# Designing a nanobody against an MbcA/ParS/Xre antitoxin

The target is an MbcA/ParS/Xre antitoxin family protein from Marinobacter: MARQNQTAIQSVPTADDSQIHTAIPVVLNILDKWQCTEEEKRALLGQLPRSSFYRLQKTPQSVRVTVDLADRLAYLLNIHAGLRLILSDPESVYGWVRRPNDHVWFRGRSAMEIMASGRMEDLIDVFRHIDAARGGWW

The starting nanobody, numbered sequentially rather than by an antibody scheme: DVQLQESGGGLVQAGGSLRLSCAASGSILEIYAMGWWRQAPGKEREFVARIRGLLRAKLADSVKGRFTISIDSAENTLALQMNRLKPEDTAVYYCFAKDGGEYWGQGTQVTVSS

The predicted pose of the binder on its target:
Amino acid sequence: MARQNQTAIQSVPTADDSQIHTAIPVVLNILDKWQCTEEEKRALLGQLPRSSFYRLQKTPQSVRVTVDLADRLAYLLNIHAGLRLILSDPESVYGWVRRPNDHVWFRGRSAMEIMASGRMEDLIDVFRHIDAARGGWW
Amino acid sequence: DVQLQESGGGLVQAGGSLRLSCAASGSILEIYAMGWWRQAPGKEREFVARIRGLLRAKLADSVKGRFTISIDSAENTLALQMNRLKPEDTAVYYCFAKDGGEYWGQGTQVTVSS
């Protein structure tokens, strides 16, 4: 069995807010293509109040970068990137998070149903499931 | 397919610095992983550093503390900052991406004179 990354996935240090601010519109576009509702987007980003979410959409450069926000953006990007690695067509890449999943861990739920809890643990668990499927030494 | 183009190589004296850049086609934040490998004359290609999105980078032990890998999402480039260069760092440096497949740049020569 290919070695799965048990030790390497950690958040980016908070040294460069500019990089996080640039990532916000990229992640929001991914969430749009996942067909997320506003409520789902807010949950994924840390149970954001509506006013905070509005600022994140309209003026991402004005958003205060917390460790929690930076981590969530990183995991969301890497969930998407992992799906691009293991799935060959765009419809599957963007549709996967909404499809019911028969895997024993998902128990018929979709990844979106799990991640919509807003808990960081659930976001990380979905990421780990995708990351395990990639195989190899990366 | 991801197209990669390195730049920034050259000749530098030991103790000096160089910054390599790698331009990527498509959004660099959406590529699964990017990194740098190098190949010295007569040696096999070896890992230098990799990064995944906004996650913490991994570096080879031989370059830790001297090299830094980063993504510039505004310019859509991968960078390798190389400090305190040694003659042993002399090699062709290749940008690498993993995204559906494995993609390599053409390489850029780094020569560190004593």

All structures and outcomes here come from computational prediction, not measurement.

## 1. L29I

In the binder's CDR1, L29 rests against target A23 and L77. What is the predicted net effect of L29I on binding?

A net loss, so the starting design remains the reference. Isoleucine reaches target T22 and V26 but leaves L77, and binder E30 loses its hydrogen bond to target H80. Branching near the backbone may shift the loop.

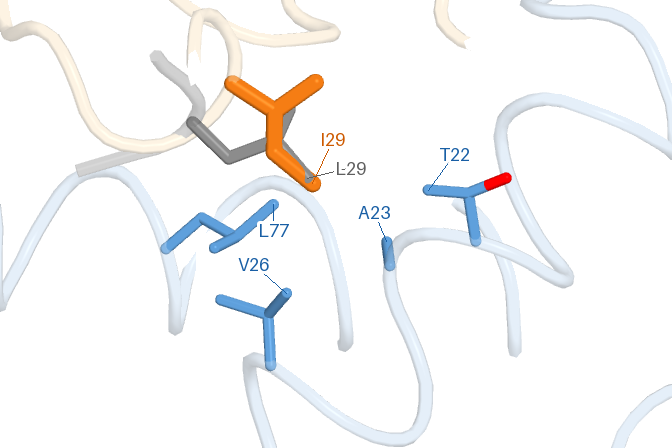
L29I beside target T22, A23, V26 and L77, with the old side chain gray, the new one orange and target residues blue. Only one of the repeated predictions is pictured each time, with dashes for its possible hydrogen bonds; the text counts only contacts that most of the models share.

## 2. L29A and I31F

Binder L29 meets target A23 and L77, while nearby I31 only grazes target A81. Would ordering L29A with I31F give a better binder?

No, a far worse one is predicted, with no reliable placement on the target. Lost hydrophobic contact, added bulk or both could be responsible.

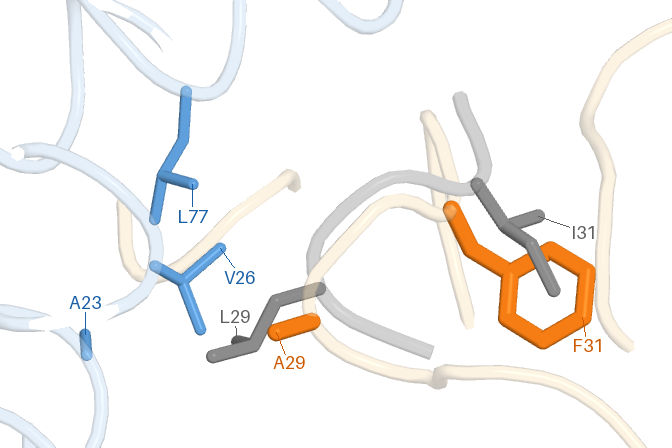
L29A and I31F near target A23, V26 and L77.

## 3. R50I and K98L

Binder R50 in CDR2 touches target W138, and K98 in CDR3 touches target L85 and W138. Does R50I with K98L represent an improvement?

Yes, predicted binding improves, and this candidate becomes the reference. I50 contacts target W137 and W138, L98 contacts L85 and W137, and binder R52 gains target F127 and W138. Nonpolar side chains probably suit this greasy patch better than charged ones, though neither swap is tested alone.

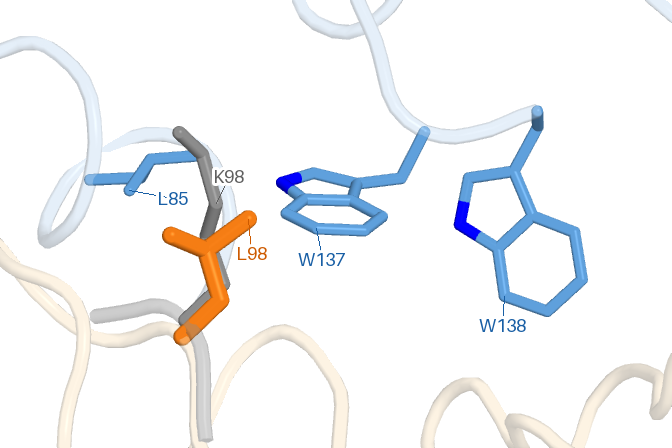
K98L with target L85, W137 and W138.

## 4. L98G and G100I

In CDR3, binder L98 lies against target L85 and W137, and G100 skims target R84 and L85. Is binding enhanced by L98G with G100I?

No, it is predicted to diminish. G98 and I100 make only faint contact, and binder E30 loses its hydrogen bond to target H80. The isoleucine apparently cannot replace the leucine's packing, although the two effects are not separated.

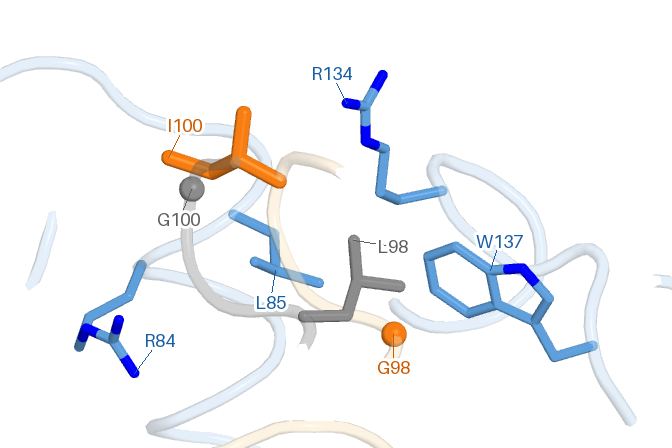
L98G and G100I near target R84, L85, R134 and W137.

## 5. M34I

Binder M34 in CDR1 has no consistent contact with the target. Does M34I damage the interface?

Yes, predicted binding suffers, and the reference stays. Isoleucine makes no consistent contact either, so the contacts do not explain the loss.

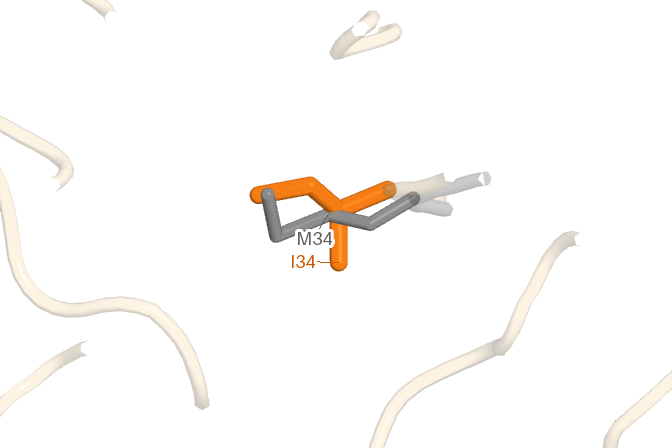
M34I, with no target residue close enough to draw.

## 6. A57E and D99A

Binder A57 in CDR2 brushes target V12, T14 and W138, while D99 in CDR3 forms a salt bridge with target R84. Is A57E with D99A harmful or helpful?

Very harmful in the prediction, which yields no dependable complex. The candidate removes a charge pair and puts an acid near largely nonpolar groups, and either change could be costly.

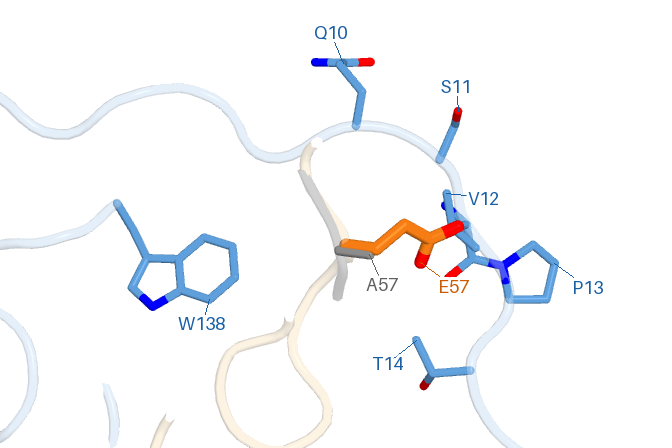
A57E overlaid on the reference's pose, near target Q10 through T14 and W138.

## 7. I51Y

Binder I51 in CDR2 sits against target T14. What is the net effect of I51Y?

A predicted net loss. Tyrosine keeps no stable target contact, and binder F96 loses target W137. The ring may be too large for this position.

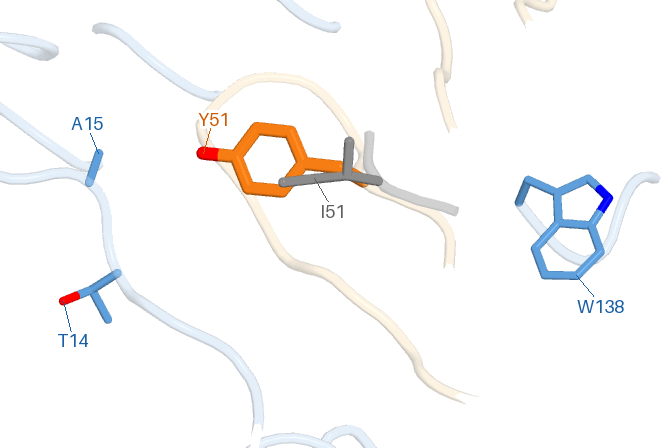
I51Y near target T14, A15 and W138.

## 8. Y32D and L54V

Binder Y32 in CDR1 covers target A81, G82 and L85 and hydrogen-bonds to D131. L54 in CDR2 contacts target A15 and L77. Would ordering Y32D with L54V give a better binder?

No, a much worse one is expected, and no convincing binding arrangement emerges. Both swaps remove nonpolar surface, and the aspartate may also repel target D131.

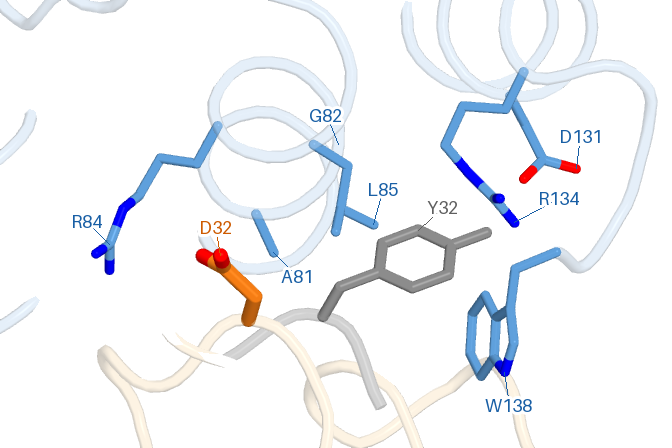
Y32D among target A81, G82, R84, L85, D131, R134 and W138.

## 9. L29F

Binder L29 now touches target A23, V26 and L77. Does L29F represent an improvement?

No, predicted binding is about the same, and leucine stays. Phenylalanine keeps those contacts and adds target T22, while binder S73 loses its hydrogen bonding to target Q19. Leucine and phenylalanine both reach L77, unlike isoleucine, which may explain why they fare better.

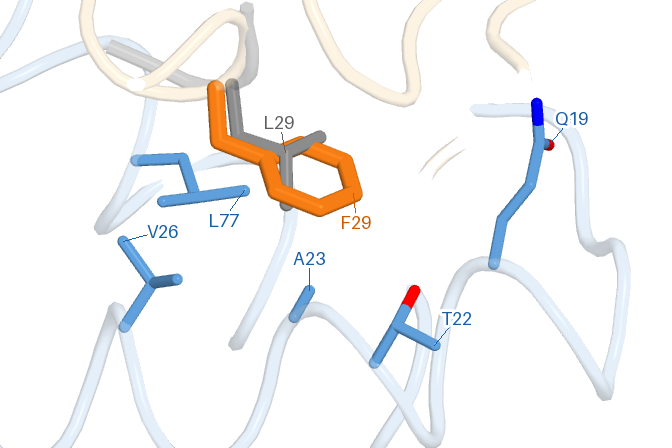
L29F with target Q19, T22, A23, V26 and L77.

## 10. G53A

Binder G53 in CDR2 lies at the edge of contact with target T14 and N78. Is binding enhanced by G53A?

Yes, the prediction improves, making this the reference. The A53 backbone hydrogen-bonds to target N78, binder L54 gains target I20 and L73, and binder L55 trades target A74 for V12. Alanine is less flexible than glycine and may steady the loop, outweighing binder S73's lost bonds to target Q19.

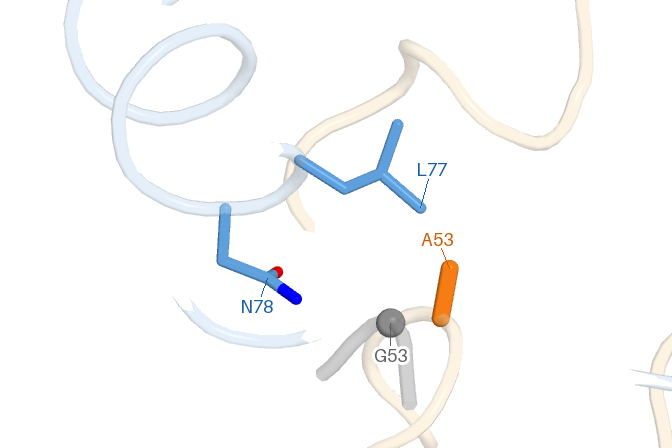
G53A beside target L77 and N78.

## 11. L55M

Binder L55 in CDR2 touches target S11, V12, P13 and N78. Does L55M damage the interface?

No, predicted binding benefits, and the swap joins the reference. Methionine keeps those partners and adds target A74, Y75 and F127, while binder R52 gains a hydrogen bond to target S11. The longer, flexible side chain probably fills the space between the target's N-terminal loop and its helices.

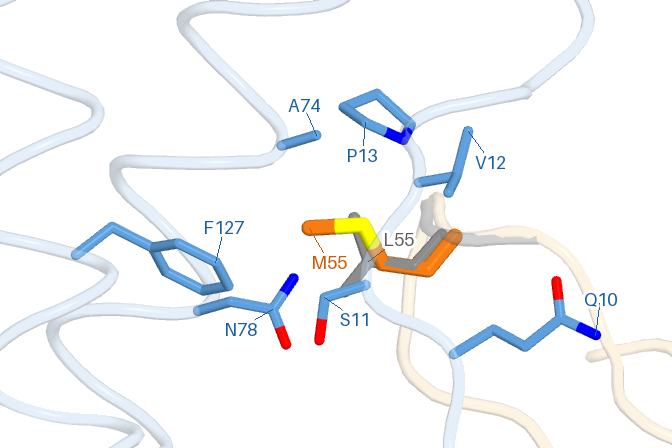
L55M with target Q10 through P13, A74, N78 and F127.

## 12. Y32W

Binder Y32 contacts target A81, G82, L85 and R134, with hydrogen bonds to D131 and R134. Is Y32W harmful or helpful?

Harmful, by prediction. Tryptophan reaches target F127 and bonds to the W138 backbone in place of tyrosine's hydrogen bonds. However, binder R52 loses its bond to target N78, and binder M55 loses target F127. The larger ring may crowd CDR2.

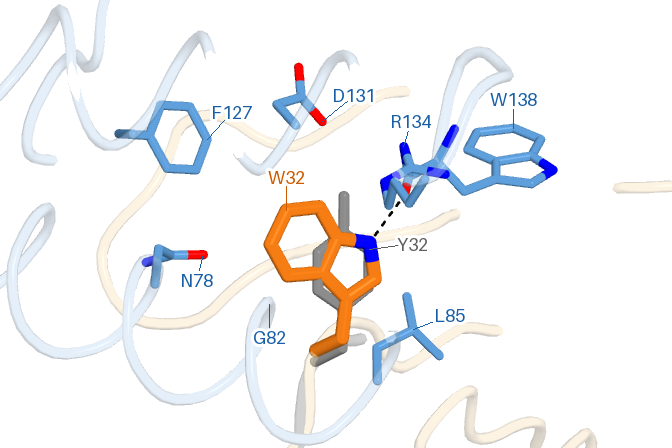
Y32W among target N78, G82, L85, F127, D131, R134 and W138.

## 13. L54F and K58Y

In CDR2, binder L54 nestles among target A15, Q19, I20, A23, L73, A74 and L77, and its backbone bonds to that of T14. Binder K58 touches target A8. What is the net effect of L54F with K58Y?

A net loss in computed binding. F54 gives up target L73, A74 and the T14 bond, Y58 moves to target N5 and Q6, and binder M55 loses target S11 and V12. Phenylalanine may fit the pocket poorly, but the tyrosine could also pull the target's loop away.

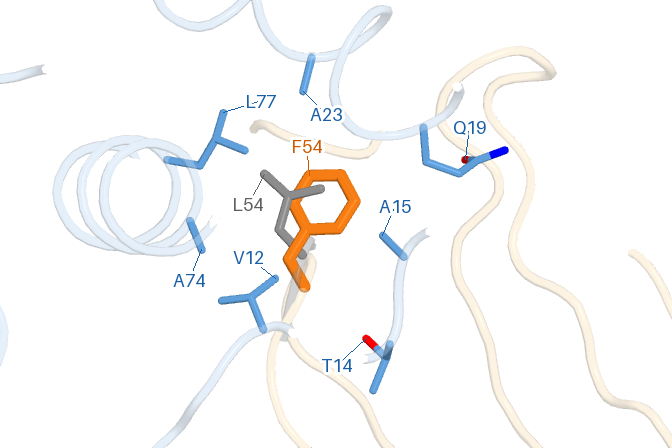
L54F with target V12, T14, A15, Q19, A23, A74 and L77.

## 14. Y32Q and R52N

Binder Y32 lies across target A81, G82 and L85, bonding to D131 and R134. In CDR2, R52 touches target I9 and F127, hydrogen-bonds to S11 and N78, and forms a salt bridge with D131. Would ordering Y32Q with R52N give a better binder?

No, the prediction is far worse and settles on no trustworthy complex. The amides supply neither an aromatic face nor a positive charge, and either absence may matter.

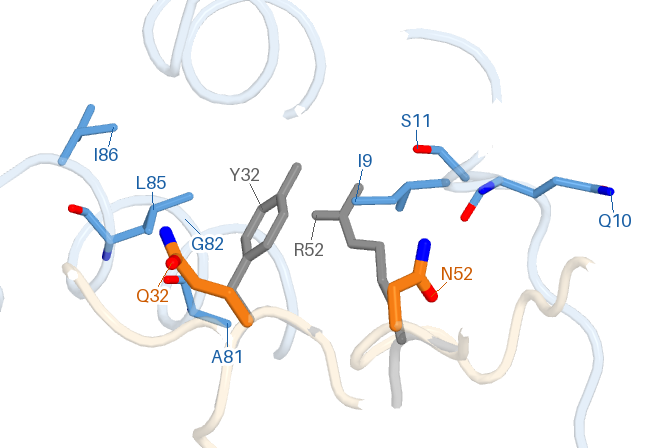
Y32Q and R52N overlaid on the reference's pose, near target I9, Q10, S11, A81, G82, L85 and I86.

## 15. Y32H

The reference still has Y32 against target A81, G82, L85 and R134, bonded to D131 and R134. Does Y32H represent an improvement?

No, a predicted regression. Histidine retains only target A81 and L85, without the hydrogen bonds. Its smaller, more polar ring probably covers the site less well.

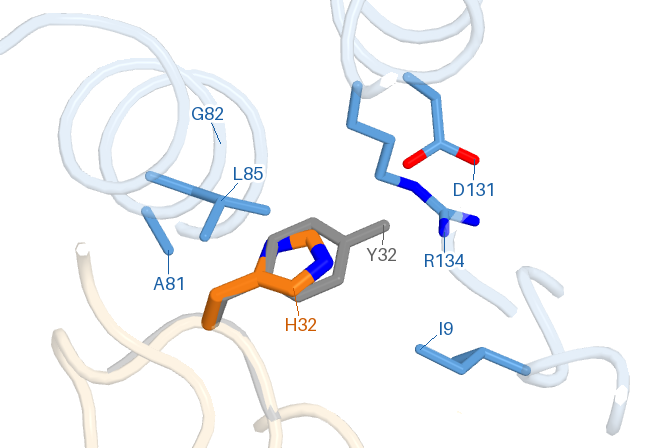
Y32H with target I9, A81, G82, L85, D131 and R134.

## 16. E30D

Binder E30 in CDR1 touches target V26, H80 and R84, bonding to H80 and, through its backbone, to R84. Is binding enhanced by E30D?

No, modelled binding is diminished. Aspartate keeps R84 but loses V26 and H80. The charge is unchanged, so shorter reach is the likely cause.

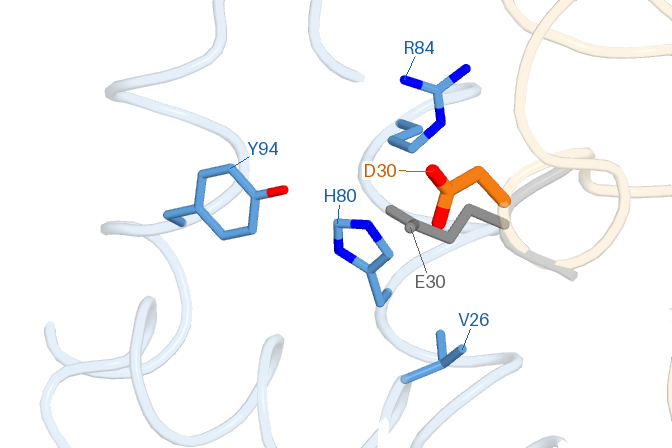
E30D near target V26, H80, R84 and Y94.

## 17. Y32F

Binder Y32 sets its ring against target A81, G82, L85 and R134 and hydrogen-bonds to D131 and R134. Does Y32F damage the interface?

No, predicted binding roughly holds, and the reference keeps tyrosine. Phenylalanine still contacts target G82, L85 and R134 without those bonds. Set beside tryptophan and histidine, this suggests that ring size and shape matter more than the hydroxyl.

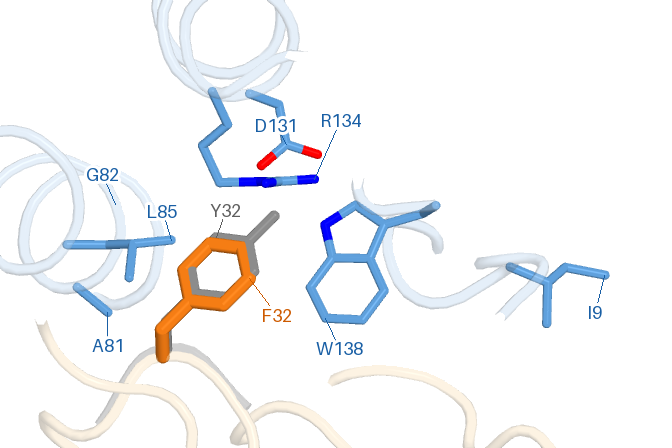
Y32F with target I9, A81, G82, L85, D131, R134 and W138.

## What this target wants

The best design carries R50I, G53A, L55M and K98L. Its interface is confidently modelled, and it is predicted to bind far better than the start.

Its sequence: DVQLQESGGGLVQAGGSLRLSCAASGSILEIYAMGWWRQAPGKEREFVAIIRALMRAKLADSVKGRFTISIDSAENTLALQMNRLKPEDTAVYYCFALDGGEYWGQGTQVTVSS

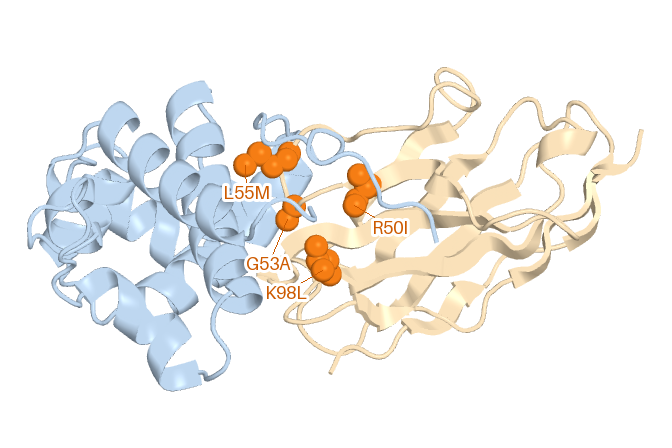
The final complex, with the target pale blue, the binder pale orange and side chains that differ from the start as orange spheres.

The predictions favor a CDR2 that fits between the target's N-terminal loop and helices. This means binder alanine at 53 beside target N78, leucine at 54 in the pocket around I20, L73 and L77, and methionine at 55 reaching Y75 and F127. They also favor the nonpolar binder pair I50 and L98, which end up against target I9 and against L85 and W138, respectively.

In CDR1, they favor leucine or phenylalanine at 29, glutamate at 30 to reach target H80, and tyrosine or phenylalanine at 32 over target G82 and L85. The salt bridges from binder R52 to target D131 and binder D99 to target R84 look worth keeping, though each is removed only alongside another swap.

The predictions discourage isoleucine at binder 29 or 34, tyrosine at 51, a shorter acid at 30, and tryptophan or histidine at 32. The largest predicted losses come from paired swaps that strip a well-packed side chain or a salt bridge.